The target is an SCP2 domain-containing protein from an Actinomycetes bacterium.

Target sequence: MKLLSDEWLAFVSEQAAALPRSEGASLVMQHVVSGSPSGKVQCWVELRDGELVDLAVGKRADATCTITWTYEDALAALRGADLDVAFMRGRLKLDGDYRSFMYDLRPVFASPEGQALLAAVRSVTED

Starting antibody Fv, with heavy (HC) and light (LC) chains each numbered sequentially: VH: EVQLVESGGVLVKPGGSLKLSCAASGFVFKFYALSWVRQTPEKRLEWVATINSNRKKAYYTDDVKGRFTVSRDNARNNLFLQMSHLRSEDTGIYYCSRSEGTGSLKFWGRGTTLTVSS VL: DIQMTQSPTSLSVSVGETVTITCRISENADDDLAWYQQKEGKSPQLLVYAADKLEDGVPSRFSGSGSGTQYSLKINSLQSEDFGNYYCQHDDSGIITFGGGTKVEIK

In silico complex, binder last:
Amino acid sequence: MKLLSDEWLAFVSEQAAALPRSEGASLVMQHVVSGSPSGKVQCWVELRDGELVDLAVGKRADATCTITWTYEDALAALRGADLDVAFMRGRLKLDGDYRSFMYDLRPVFASPEGQALLAAVRSVTED
Amino acid sequence: EVQLVESGGVLVKPGGSLKLSCAASGFVFKFYALSWVRQTPEKRLEWVATINSNRKKAYYTDDVKGRFTVSRDNARNNLFLQMSHLRSEDTGIYYCSRSEGTGSLKFWGRGTTLTVSS
Amino acid sequence: DIQMTQSPTSLSVSVGETVTITCRISENADDDLAWYQQKEGKSPQLLVYAADKLEDGVPSRFSGSGSGTQYSLKINSLQSEDFGNYYCQHDDSGIITFGGGTKVEIK
């Protein structure tokens, strides 16, 4: 599957059903991805207490946090690149309520279920 | 293959009501915002309404607010435009289109023609 | 409210000429600007997205340029199949604005 394709988003949505409930892990993330095969592509993800509420292609005006990165850097993150290091080196940019992204979601993605999600998504994502 | 097929356009008297439909296929419908765009007899393109993927946000051009309602059925891949208090200036070809991640409208239906005339 | 001014309203040109159509936007569009061609009896077709990216299958004689509040579509060496109407478009998080259109017709 190509990163950010319809089938990729459907797979992520399906895998996210296994994530544990995580009280306080609530936000609307806007992703801005440059350098894709189609140029700049945007999508957004809404979580409520770790539960996936919705995800979609395009812009969302009421997003609480915006994450900006290249297609290549997003692929590197899936391959296991450290997001804290990537942020410190300017490979991703965070705007808005980045603390919700950095602190509230960290337990979710550090959990065994979160790691399984990332591994499953990586296994189907084309380089 | 992405396909969008509009239907329901007919001749209607001023003050009348009508519901337009758009059947979608070839993509994961629930992931995309969808828009209604109309073309006037003068060939101007006018955006009418957009509904986001989760049906919680809908946006309308000012002159249709309170008269038109956009809705979607994600289970059946249908987009709708419920119109009331129709005016002669609502006459046109109504297209549905899918918003891309780039903000453009790549896929358009063939359109359905609404005529509002006494 | 975003306002878009597209010029010229019409052009009368011959095959082989170069055409430039402009679109001015009241606020910074941040390169979220698209161009469409519409031939008689057809639906609009995307030519250019993200200000300067050519849609697949569109001839290379078409090009988009610009940034901020001013954008252009250029047609180099216009062909007989290029006559029709052209529109610019911006999407501000679900609120869509079109330019007034440009009719390109044979001289």

All structures and outcomes here were computed rather than measured, with each effect reflecting how a predicted interface was rated.

## Variant 1: HC F31->L

HC F31->L, in CDR-H1, ranked worse than the starting design, which remained the running best. The phenylalanine had rested against target L9, A10 and L55. Leucine kept L9, L55 and the main-chain hydrogen bond to target V57, but traded A10 for D6. The broad aromatic ring probably covered this hydrophobic patch better than a smaller, branched side chain.

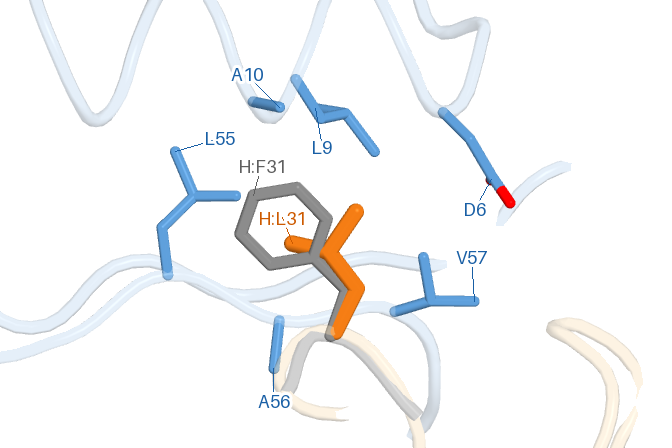
HC F31->L near target L9, A10, L55 and V57, with the old side chain gray, the new one orange and target residues blue. Dashes in these pictures mark polar contacts in a single prediction; the discussion ignores those that don't recur across predictions.

## Variant 2: HC T102->R

With HC T102->R, in CDR-H3, computed binding went down sharply, and the mutation was dropped. Threonine had only grazed target S38 and K40. The arginine variant could not be placed reliably, so its contacts are unknown. A long, positive side chain beside target K40 may have been a poor match in both size and charge.

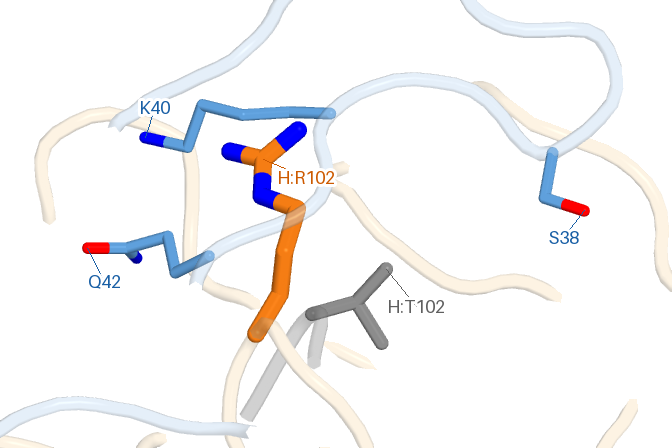
HC T102->R with target S38, K40 and Q42.

## Variant 3: HC G101->H

HC G101->H, also in CDR-H3, was expected to enhance affinity and became the running best. Glycine had offered only a main-chain hydrogen bond to target Q42. Histidine still bonded to Q42 through its backbone, while its ring lay against target V41 and V57 and hydrogen-bonded to the Q42 backbone. HC T102 also settled against target K40, although LC D91 lost its hydrogen bond to target K59. The ring seemed to fill unused space while satisfying a polar group on the target's strand.

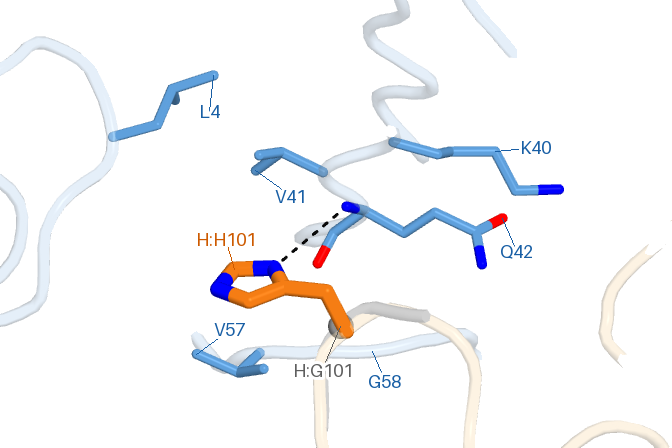
HC G101->H with target V41, Q42 and V57.

## Variant 4: HC N54->Y

HC N54->Y, in CDR-H2, ranked about level with the running best and was not kept. Asparagine had made only glancing contact with target W44, D54 and R60, and tyrosine merely brushed D54. The neighboring HC R55 came close to the like-charged target R48. In this model the ring found no surface to settle on, which may explain the unchanged outcome.

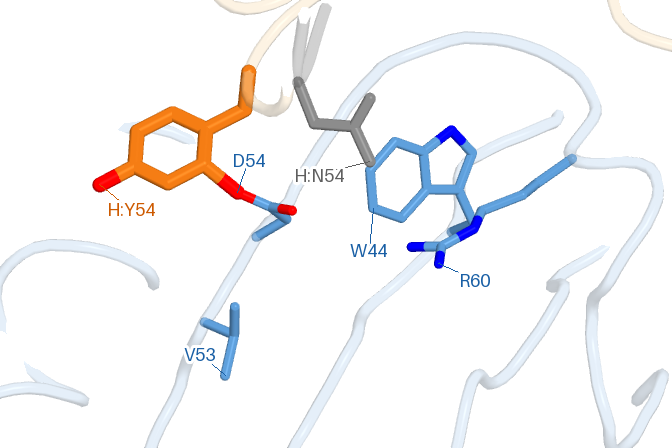
HC N54->Y with target W44, D54 and R60.

## Variant 5: HC V28->I

Computed binding went up with HC V28->I, in CDR-H1, and the mutation was carried forward. Valine had only just reached target D6 in the running best, whereas isoleucine packed against this helix residue. LC S93 also gained contact with target K59. The extra carbon probably closed a small gap while preserving valine's branched shape.

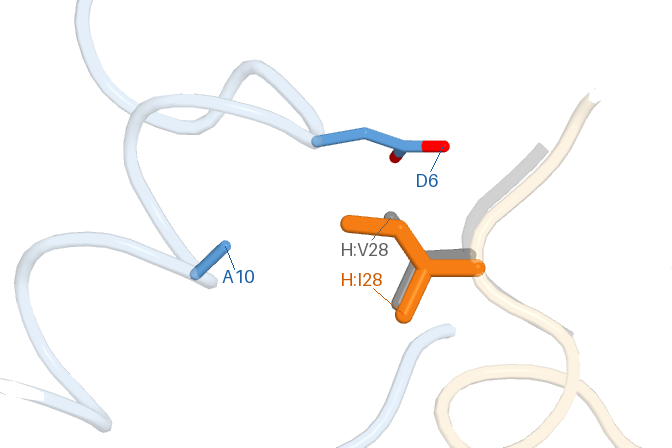
HC V28->I with target D6 and A10.

## Variant 6: HC T102->M

HC T102->M was expected to reduce affinity, so threonine stayed. Methionine kept the packing against target K40 and extended it to Q42. However, LC D30 and LC D32, in CDR-L1, lost their salt bridges to K40, and D30 also lost a backbone hydrogen bond to it. The longer side chain apparently disturbed polar contacts worth more than the added packing.

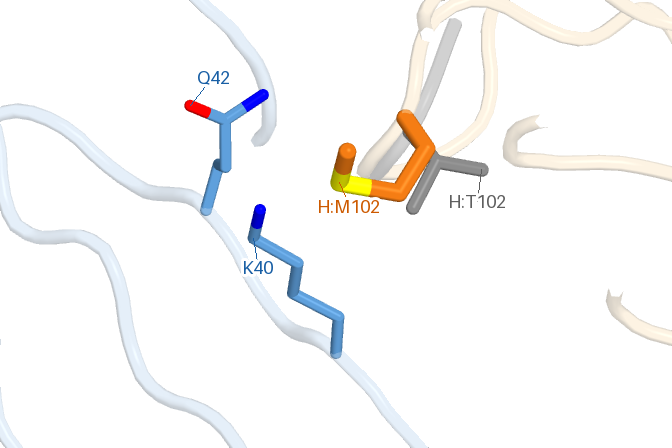
HC T102->M with target K40 and Q42.

## Variant 7: HC N54->R

HC N54->R ranked far worse and was discarded. In the running best, asparagine now packed against target D54 and hydrogen-bonded to it. Arginine formed a salt bridge with D54, packed against it and target V53, and bonded to the V53 backbone. These contacts looked favorable and did not explain the large drop.

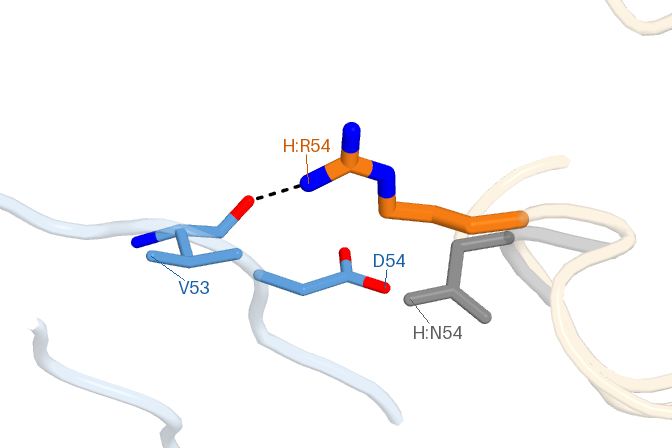
HC N54->R with target V53 and D54.

## Variant 8: HC H101->K

Computed binding fell steeply with HC H101->K, and histidine was retained. Lysine still touched target V41 and V57 and paired with Q42 through the main chain. It also reached target S5 and made a salt bridge with D6. But the ring's hydrogen bond to the Q42 backbone was gone, as were HC T102's packing on target K40 and LC D32's hydrogen bond to Q42. A flexible, charged chain probably supported this cluster less well than the compact ring.

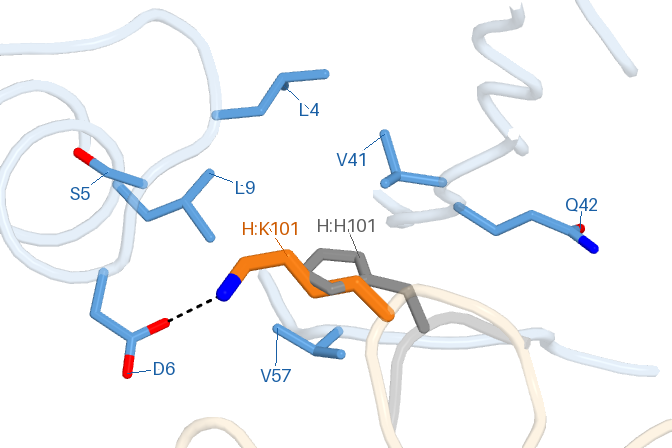
HC H101->K with target S5, D6, V41, Q42 and V57.

## Variant 9: LC Y49->K

LC Y49->K, a framework mutation just before CDR-L2, ranked better and joined the running best. Tyrosine and lysine each made only faint contact with target S38, and nothing else shifted at the interface. The contacts offered no explanation for the gain.

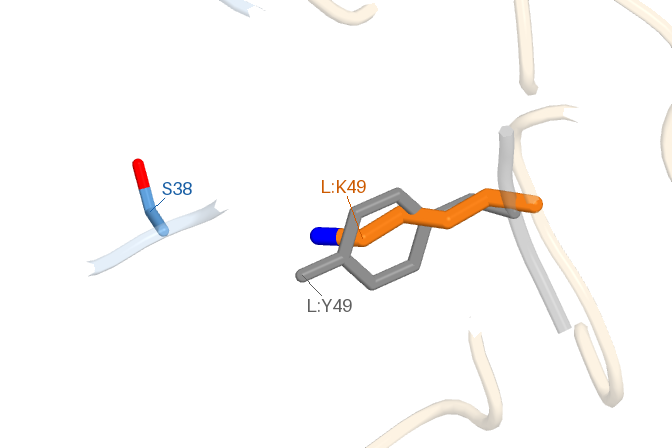
LC Y49->K with target S38.

## Variant 10: HC T102->M

HC T102->M, now on the design carrying LC K49, again lowered computed binding and was left out. Methionine added target Q42 to threonine's contact with K40, as before. LC D30 lost its backbone hydrogen bond to K40, and LC D32 lost both its K40 salt bridge and its hydrogen bond to Q42. The repeated pattern suggested that extra bulk here interfered with CDR-L1.

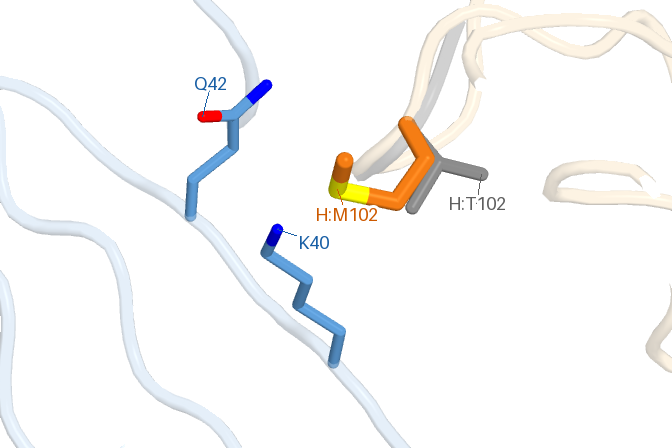
HC T102->M with target K40 and Q42.

## Variant 11: HC N54->Y and LC K53->Y

Together, HC N54->Y and LC K53->Y were expected to enhance affinity, and both entered the running best. HC Y54 gave up asparagine's contacts with target D54, instead packing against target W44 and R60 and hydrogen-bonding to D62. In CDR-L2, LC K53 had made no lasting contact, whereas Y53 lay across target S38 and G39 and bonded to the P37 backbone. LC K49 also gained a hydrogen bond to the S38 backbone.

Each tyrosine supplied a flat surface and a hydrogen-bonding group, a plausible fit for these partly polar sites. Neither could be credited separately: HC N54->Y alone had been neutral on an earlier design, in a different pose, and LC K53->Y was never tried alone.

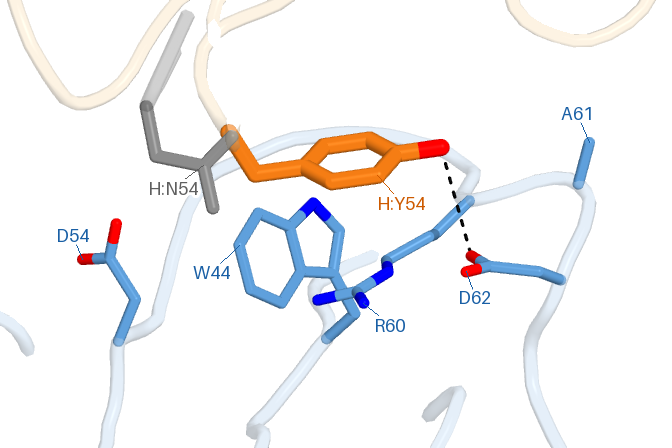
HC N54->Y with target W44, D54, R60 and D62.

## Variant 12: HC S53->L

HC S53->L, in CDR-H2, ranked worse and was not adopted. Serine had sat lightly by target W44, D54 and A56. Leucine packed against D54, while LC D30 gained a salt bridge with target K59. The added contacts did not account for the decline, though a hydrophobic group pressed against an aspartate may have been unfavorable.

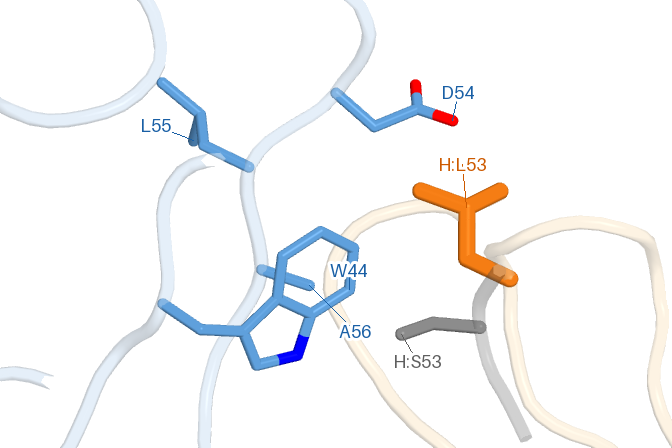
HC S53->L with target W44, D54 and A56.

## Variant 13: HC H101->F

HC H101->F was expected to reduce affinity greatly, leaving the running best unchanged. No dependable binding pose emerged. Phenylalanine is larger than histidine and lacks the ring nitrogens needed to bond to the target Q42 backbone. Taken with the glycine and lysine results, this suggested that the site favored a ring both compact and polar.

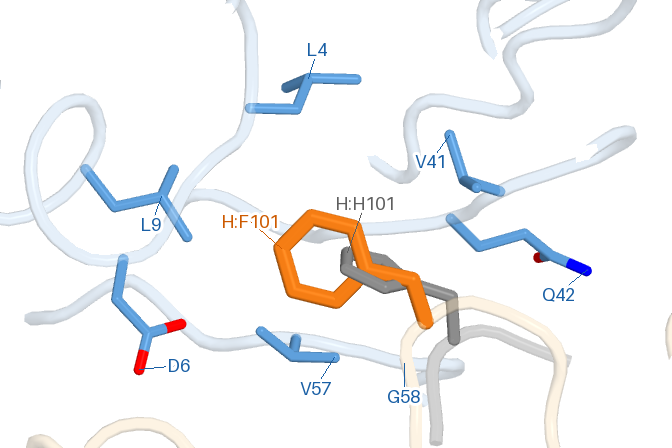
HC H101->F with target V41, Q42 and V57.

## Variant 14: HC R55->D

Computed binding held about steady with HC R55->D, in CDR-H2, and arginine was kept. It had formed a salt bridge with target E46 while lying near the positive target R48 and R60. Aspartate made no persistent contact. Losing the attraction and relieving the repulsion may have roughly cancelled.

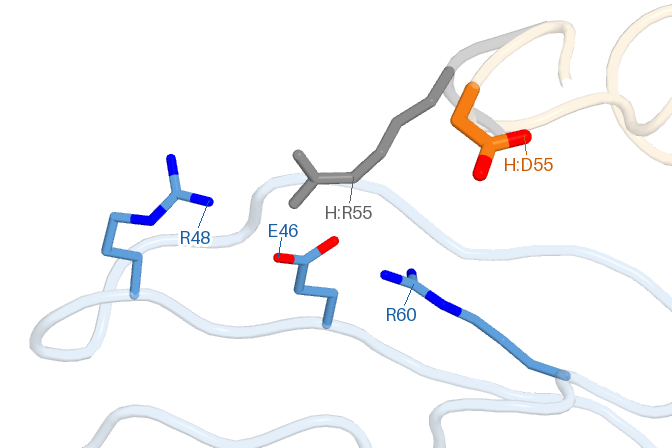
HC R55->D with target E46, R48 and R60.

## What the predictions favor

The best design overall was variant 11, carrying HC V28->I, N54->Y and G101->H with LC Y49->K and K53->Y. It ranked far better than the start, and its interface was predicted with confidence.

Final sequence: VH: EVQLVESGGVLVKPGGSLKLSCAASGFIFKFYALSWVRQTPEKRLEWVATINSYRKKAYYTDDVKGRFTVSRDNARNNLFLQMSHLRSEDTGIYYCSRSEHTGSLKFWGRGTTLTVSS VL: DIQMTQSPTSLSVSVGETVTITCRISENADDDLAWYQQKEGKSPQLLVKAADYLEDGVPSRFSGSGSGTQYSLKINSLQSEDFGNYYCQHDDSGIITFGGGTKVEIK

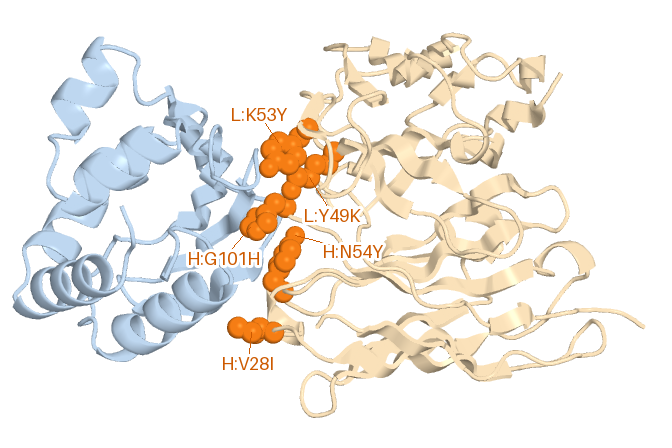
The final complex, with the target pale blue, the binder pale orange and side chains that differ from the start as orange spheres.

At the center of the site, the predictions favored histidine at HC 101, packing on target V41 and V57 and bonding to the Q42 backbone. Beside it, they favored a small threonine at HC 102, leaving LC D30 and D32 free to engage target K40, with D32 also reaching Q42 and K59. On the helix side, they preferred aromatic HC F31 over target L9, A10 and L55, and HC I28 against D6. HC Y32, never varied, also contacted D6 and V57.

At the edges, they favored the tyrosines as a pair, HC Y54 by target W44, R60 and D62 and LC Y53 along P37 to G39, as well as lysine at LC 49. The charge at HC 55 mattered little. The substitutions to avoid were lysine or phenylalanine at HC 101, arginine or methionine at HC 102, arginine at HC 54, and leucine at HC 31 or 53. A new salt bridge alone was no guarantee of better predicted binding.